Side chains in a nanobody designed against a PqqD family protein

The target is a PqqD family protein from unclassified Anderseniella, possibly a single domain of it: MSQQNIKSDSILIRTSQLPAAELGPDDTVLLDAERGVYYGLEGPARQIWEKLGEETTLDDICNSLIKEYDVERAQCESDTRAFLGELIENGLVKVR

The binder is a nanobody, numbered sequentially along its chain, and begins as: QVQLAESGGGLVQAGGSLRLSCAASGRTFLIFFMGWFRQAPGKERDFVAGIFGSSGSTYYADSVKGRFTITRDNYKNTLYLQMDSLKPEDTAVYYCKGLVRTPSPILLDEVWGQGTLVTVSS

Co-folded model of the target and the binder:
Amino acid sequence: MSQQNIKSDSILIRTSQLPAAELGPDDTVLLDAERGVYYGLEGPARQIWEKLGEETTLDDICNSLIKEYDVERAQCESDTRAFLGELIENGLVKVR
Amino acid sequence: QVQLAESGGGLVQAGGSLRLSCAASGRTFLIFFMGWFRQAPGKERDFVAGIFGSSGSTYYADSVKGRFTITRDNYKNTLYLQMDSLKPEDTAVYYCKGLVRTPSPILLDEVWGQGTLVTVSS
């Protein structure tokens, strides 16, 4: 599923918990030890990742982000959709 | 696109101090995380201390807390490890590691320096 297929009400969730060396609440490095791949999540990206621990939508994610960050809704939606697309392409998130 | 070079290793007596440097070059604005790891003879590389590029948050292994201090000079693109109250068990090859941003918004590349030997005599 590409980022272009993510609707505002598409149901999104993590596919799994990574075996991880999470380094703290503000900055997260995830290690997939079986694949030898590192992922870096900070700021809004980390918050999106945390919300994806339960079923959520693009709309719900953006509602949460605009409460904390001074960002226009349209820009928030565009950036979040692109980020979710990358998570889906890497197999970290699925659309239900 | 990012290279790391360590320096500052050497022989020091127990109780002494040593300062390691890791100079980063290339596209250093891509650095997400920098840290120090060490490998004693016959052991795996263990985490020592690290710092995040954007937040500046620092993290330490329990074995070095209170004795080691990690800092970064953004003008020089250099990571430092100040090691005080050194013990023989701190003897190891010390490696600088970077995790570097890629065109992917989430993937990081791993970069290592060549290592610098620290020997602490009793």

All structures and binding effects here are computed, not measured, and may be mistaken.

Q: The first candidate makes two replacements in the binder's CDR3 loop: R to K at position 101 and L to F at position 108. R101 forms a salt bridge with target E42. L108 lies along target Y38, Y39 and G40, with a backbone hydrogen bond to Y38. How does it compare with the starting design, the first incumbent?

A: Predicted binding is greatly reduced, and the model cannot place the binder reliably. Lysine's shorter reach or the bulk of the ring could be responsible.

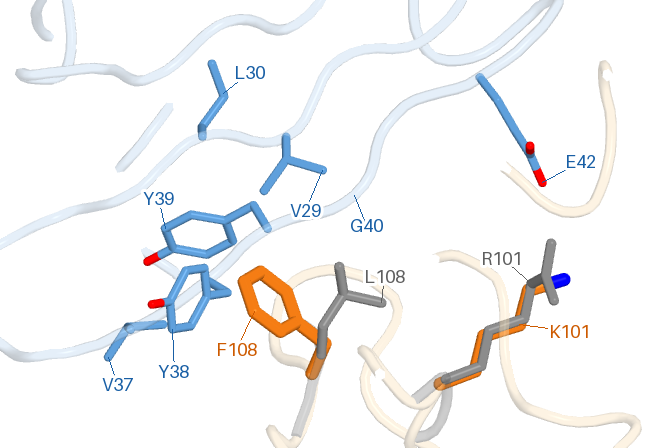
The replacements at 101 and 108 overlaid on the incumbent's pose near target Y38, Y39 and E42, with old side chains gray, new ones orange and target residues blue. In every panel, a dashed line is a polar contact in that particular model; the description keeps to bonds found in a majority of the models.

Q: What follows from Y to L at position 59, in CDR2, with L to Y at position 108? Y59 touches target L23 and hydrogen-bonds to its backbone, while L108 follows the target's Y38 to G40 strand.

A: Again predicted binding is sharply reduced, with no dependable complex. Leucine cannot supply the hydroxyl's hydrogen bond, and tyrosine may crowd the strand.

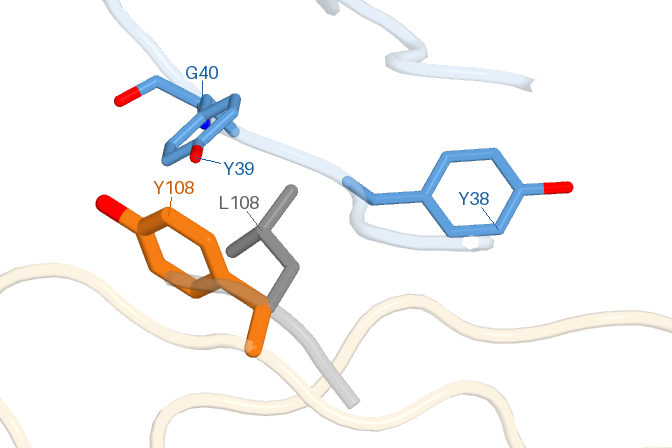
L to Y at position 108, overlaid on the incumbent's pose beside target Y38, Y39 and G40.

Q: Suppose L to Y at position 108, on that same strand, is paired with F to L at position 52, a CDR2 residue resting against target L23, D27 and V29. What happens?

A: The binding mode becomes uncertain and predicted binding is heavily reduced. A ring at 108 is common to these candidates, which makes it suspect, although it is never tested alone.

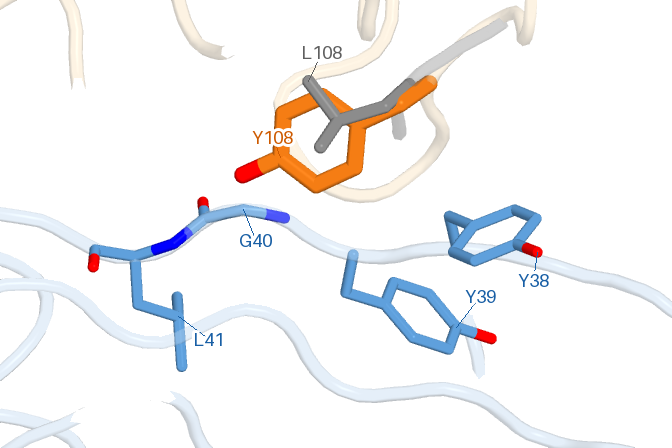
L to Y at position 108, superimposed on the incumbent's pose near target Y38 through L41.

Q: Within CDR2, S55 hydrogen-bonds to target D27 and Y59 to the backbone of target L23. What about S to Y at position 55 with Y to F at position 59?

A: Predicted binding is reduced. Y55 only grazes target D26, and F59 keeps its contact with L23 but has no hydroxyl to donate. The missing hydrogen bonds probably account for the loss.

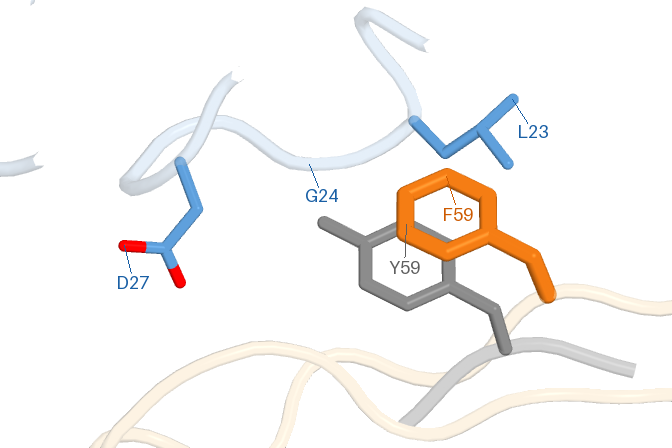
Y to F at position 59, with target L23, G24 and D27.

Q: This candidate combines L to I at position 99, I to V at position 106 and L to F at position 108, all in CDR3. L99 touches target V29 and Y38. I106 sits among target Y39, L41, F83, L87 and N90, its backbone bonded to G40, and L108 runs along the adjoining strand. How does it fare?

A: Predicted binding is much reduced, with no trustworthy placement. All the replacements are hydrophobic, so shape seems to matter here too, though no single one can be blamed.

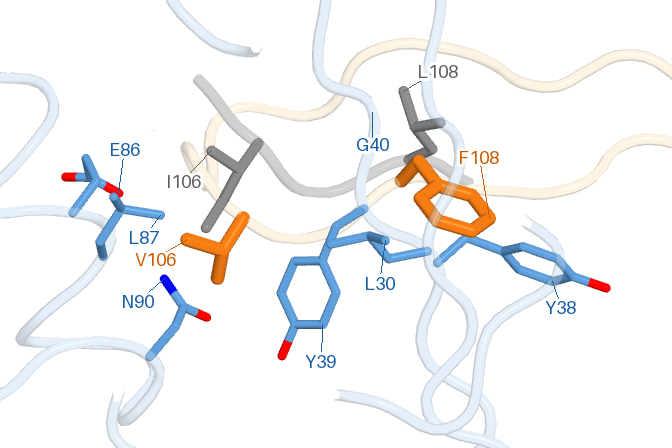
The replacements at 106 and 108 overlaid on the incumbent's pose, with target Y38, Y39, G40 and L87.

Q: What does I to G at position 106 do alone, at the spot where isoleucine lies between the target's Y39 strand and its F83 helix?

A: On its own it leaves predicted binding greatly reduced and the complex unresolved. Glycine probably empties a hydrophobic pocket and loosens the backbone that pairs with target G40.

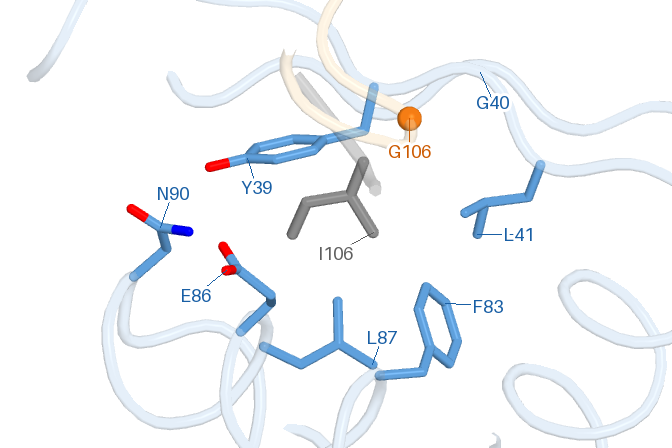
I to G at position 106, amid target Y39, L41, F83 and L87.

Q: F32, in CDR1, covers target V29, G40 and E42, and P105, in CDR3, touches target E86. What comes of F to N at position 32 with P to R at position 105?

A: Predicted binding is steeply reduced, and no convincing arrangement emerges. Arginine might seem to suit E86, but any benefit could be outweighed by losing the ring at 32.

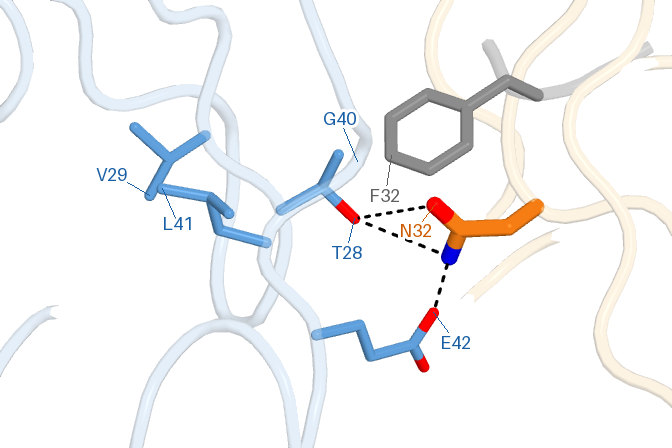
F to N at position 32, near target V29, G40 and E42.

Q: Consider F to Y at position 33, in CDR1, and L to I at position 107, in CDR3. F33 contacts target L23, and L107 contacts target Y39. What is the effect?

A: Predicted binding is improved, and this candidate becomes the incumbent. Y33 stays against L23, while I107 reaches target V37 as well as Y39. Binder F47 gains target L23 and G24, and binder F52 gains D26, although S55 loses its bond to D27. Broader packing may explain the gain, which belongs to the pair.

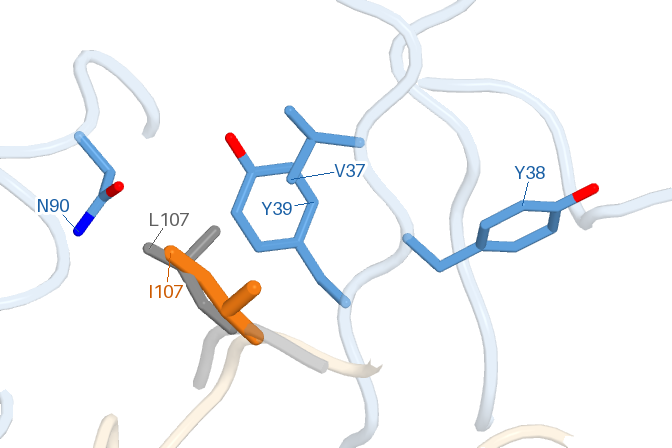
L to I at position 107, beside target V37 and Y39.

Q: Now take Y to F at position 33, which touches target L23, together with G to L at position 53, a CDR2 site without lasting target contact. What changes?

A: Predicted binding is essentially unchanged, and the incumbent stays. Neither new residue holds a steady contact, and the recent gains at binder F47 and F52 disappear. The contacts do not explain why this costs so little.

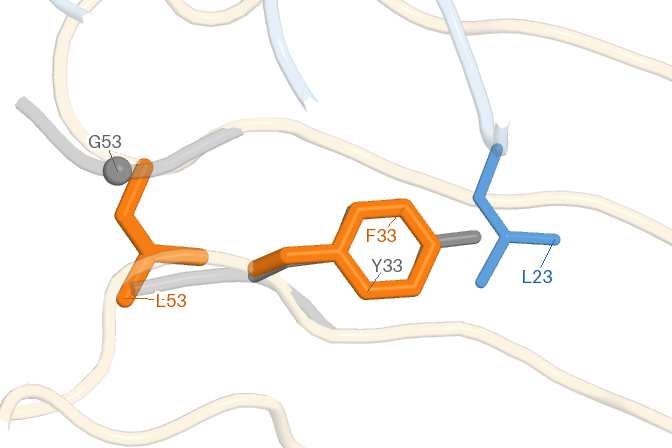
The replacements at 33 and 53, with target L23.

Q: A candidate carries F to K at position 52, Y to I at position 59 and I to Y at position 107. In the incumbent, F52 meets target D26 and V29, Y59 lies along target G24 to D26 and hydrogen-bonds to D26, and I107 touches target V37 and Y39. What results?

A: Predicted binding is strongly reduced. K52 keeps only D26, and I59 lies along L23 to P25 without a hydrogen bond. Y107 retains its neighbors and adds a hydrogen bond to target N90, which apparently cannot offset the CDR2 losses or its own bulk.

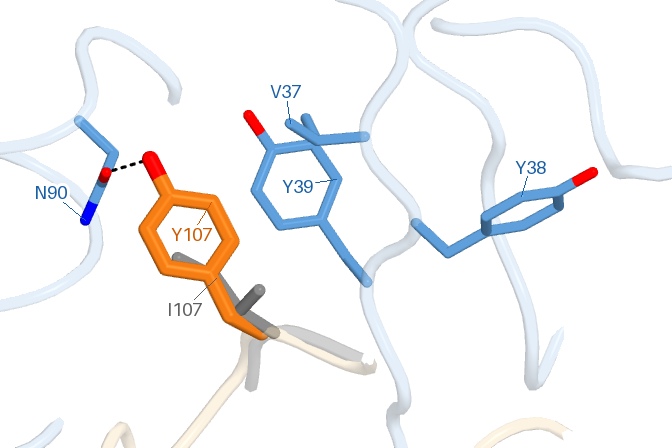
I to Y at position 107, with target V37, Y39 and N90.

Q: L99 rests on target V29 and Y38, and R101 pairs with target E42. What if they trade, with L to R at position 99 and R to L at position 101?

A: The trade leaves predicted binding greatly reduced and the docking unreliable. It likely puts a charge on a nonpolar patch while depriving E42 of its partner.

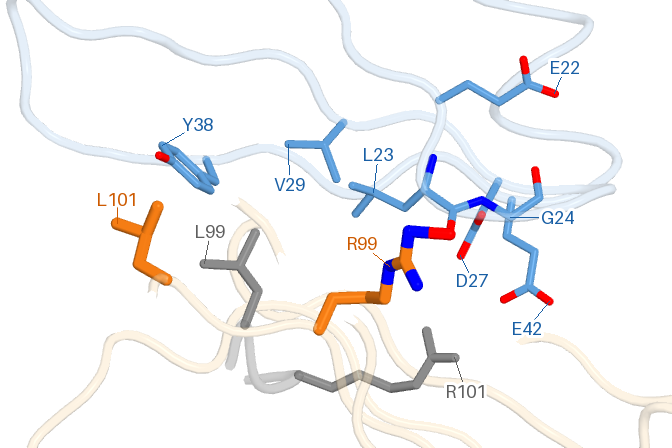
The replacements at 99 and 101, near target V29, Y38 and E42.

Q: How about L to I at position 99, against target V29 and Y38, with I to R at position 106, against target Y39, F83, L87 and N90?

A: Predicted binding is severely reduced, and the model settles on no credible complex. Burying arginine in a largely hydrophobic pocket is a plausible cause, though isoleucine at 99 may contribute.

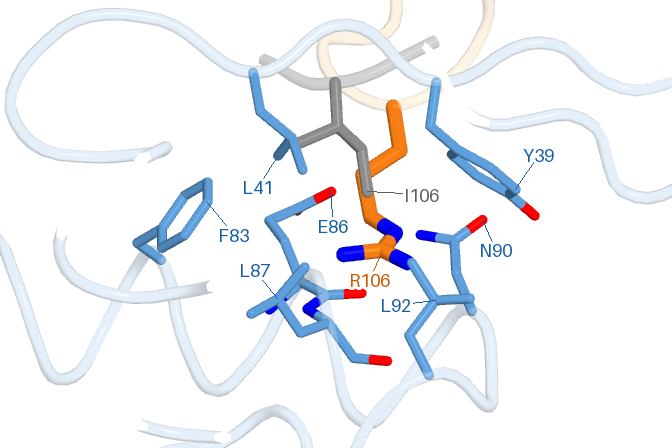
I to R at position 106, overlaid on the incumbent's pose among target Y39, F83, L87 and N90.

Q: I107 touches target V37 and Y39. What does the single replacement I to F at position 107 bring?

A: It brings a large reduction in predicted binding, with no reliable placement. Leucine and isoleucine are both accommodated here, so a ring is probably too bulky, which may also apply to the earlier tyrosine.

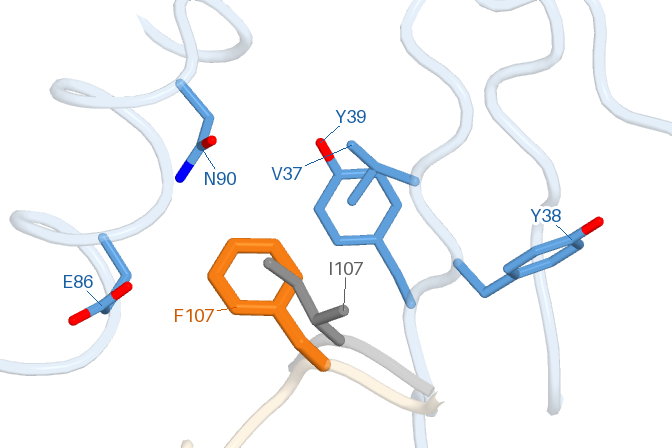
I to F at position 107, beside target V37 and Y39.

Q: In CDR3, K97 hydrogen-bonds to target Y38, P105 touches target E86, and I106 fills the pocket by target F83. What follows from K to M at position 97, P to K at position 105 and I to Y at position 106?

A: Predicted binding is far reduced, and the binder's position is left in doubt. Methionine gives up the bond to Y38 and tyrosine may overfill the pocket, so little can be concluded about lysine at 105.

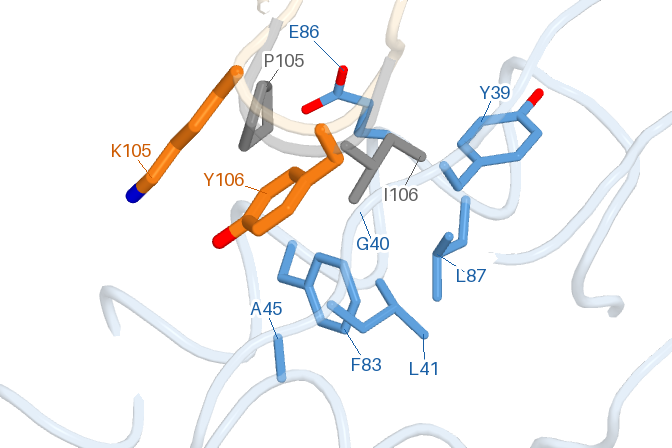
The replacements at 105 and 106, with target Y39, F83, E86 and L87.

Q: What about P to M at position 105 alone, where proline contacts only target E86?

A: With this replacement predicted binding is improved, giving a new incumbent. M105 spreads across A82, F83 and E86 on the target's helix, and its backbone hydrogen-bonds to E86. Binder S104 also bonds to E86, and binder F32 gains target T28. Methionine probably helps through its nonpolar reach and the backbone NH that proline lacks.

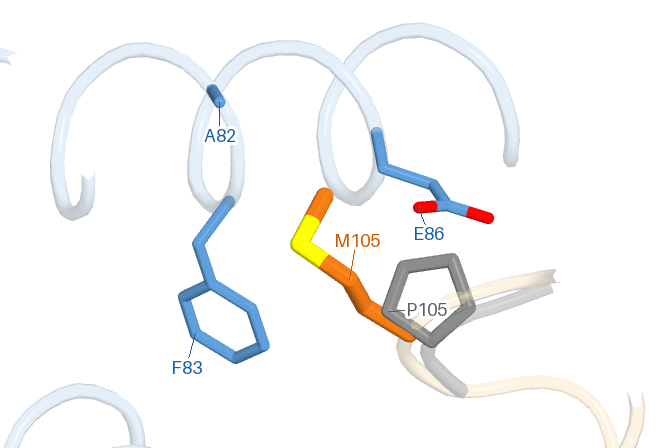
P to M at position 105, with target A82, F83 and E86.

Q: R101 bridges to target E42, and L108 lines target Y38 to G40. How does R to Y at position 101 with L to R at position 108 compare?

A: Predicted binding is drastically reduced, with no well-defined complex. The salt bridge cannot survive, and arginine may fit the strand poorly. The two effects cannot be separated.

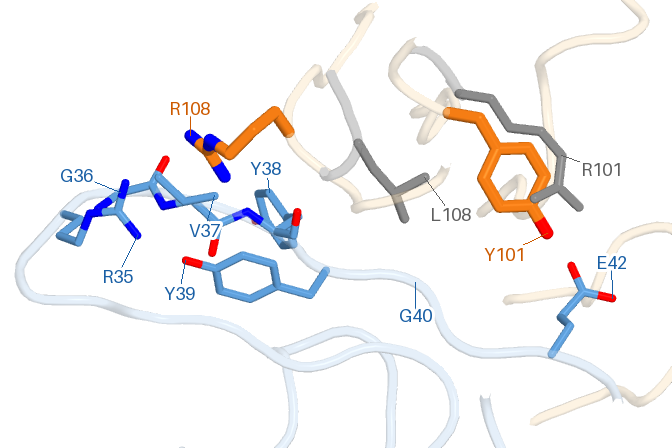
The replacements at 101 and 108 overlaid on the incumbent's pose, near target Y38, Y39 and E42.

Q: Y59 now touches target P25 and D26, hydrogen-bonding to D26. What does Y to R at position 59 do?

A: It leaves predicted binding about unchanged, so the incumbent holds. R59 lies against target L23 and G24 without a salt bridge, while binder F32 loses T28 and binder F52 loses D26. The new packing may roughly balance the losses.

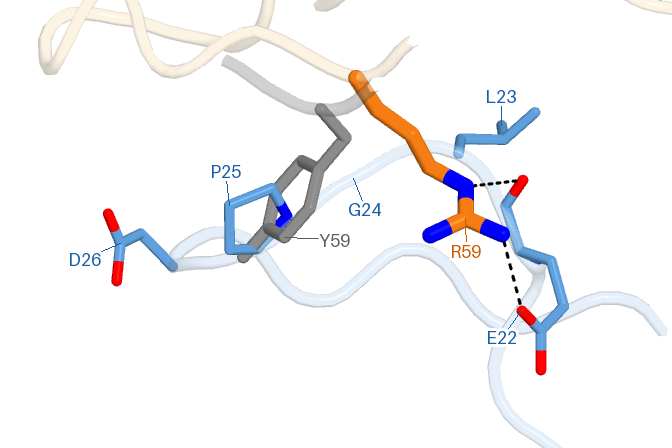
Y to R at position 59, beside target E22 through D26.

Q: Y to R at position 59 now comes with G to L at position 53 and K to R at position 97. Y59 bonds to target D26, G53 has no steady partner, and K97 bonds to target Y38. What is the outcome?

A: Predicted binding is improved, and all three replacements enter the incumbent. R59 forms a salt bridge with target E22, R97 keeps the bond to Y38, and L53 makes no lasting contact. Binder Y33 moves from target L23 to hydrogen-bond with E22, binder F32 exchanges T28 for L41, and binder F37 loses L23. The bonds to E22 plausibly help, but R59 alone gave no gain, so credit goes to the combination.

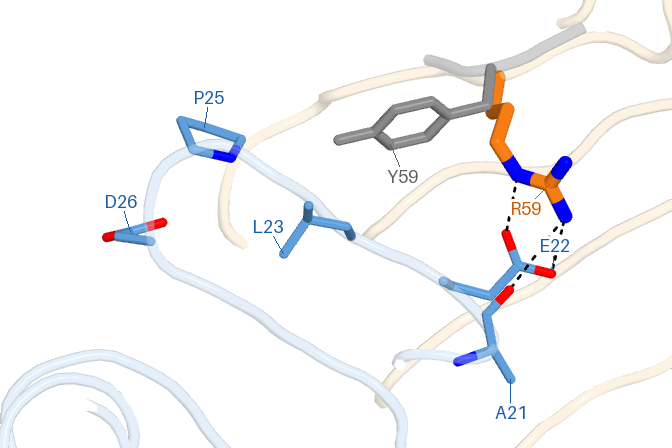
Y to R at position 59, with target E22, L23 and D26.

Q: F52 now lies against target E22, L23, G24, D27, T28 and V29. How does F to Y at position 52 fare?

A: Predicted binding is reduced. Y52 hydrogen-bonds to the backbone of T28 and binder S54 to target E42, but the ring stays in touch with only D27 and V29, and binder Y33 loses E22 and V29. Accommodating the hydroxyl seems to cost more packing than the new bonds repay.

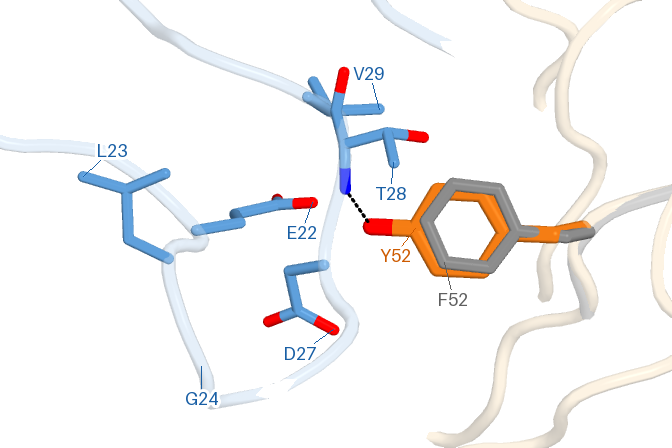
F to Y at position 52, among target E22, L23, D27, T28 and V29.

The best design carries Y33, L53, R59, R97, M105 and I107. Its predicted binding is greatly improved over the start, and its interface is modelled with confidence: QVQLAESGGGLVQAGGSLRLSCAASGRTFLIFYMGWFRQAPGKERDFVAGIFLSSGSTRYADSVKGRFTITRDNYKNTLYLQMDSLKPEDTAVYYCRGLVRTPSMIILDEVWGQGTLVTVSS

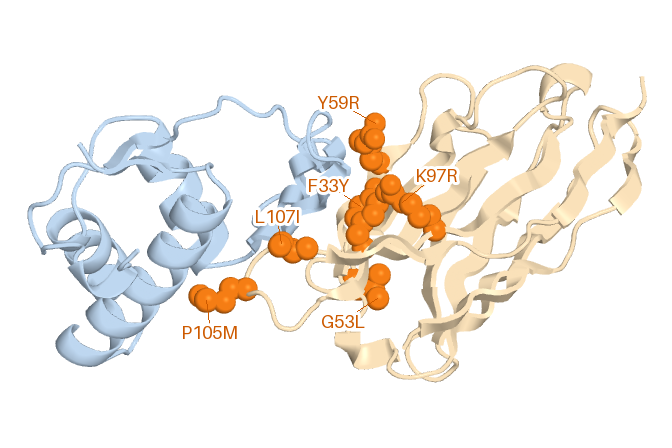
The whole final complex, target pale blue and binder pale orange, with side chains that differ from the start as orange spheres.

The predictions favor a CDR3 whose backbone pairs with target Y38 and G40, with isoleucine at 106 in the pocket by target Y39, F83 and L87. Beside it they favor methionine at 105 on the target's helix and a compact aliphatic residue at 107. Leucines at 99 and 108 and phenylalanines at 32 and 52 cover the surface around target V29 and Y38, although among these only 52 is tested alone.

At the polar edges, the preferred model has binder R101 facing target E42, R59 and Y33 facing E22, and R97 and E110 bonding to Y38. The predictions argue against glycine at 106, a ring at 107 and an added hydroxyl at 52. Less directly, they also discourage rings at 108, charges at 99, 106 or 108, and giving up arginine at 101.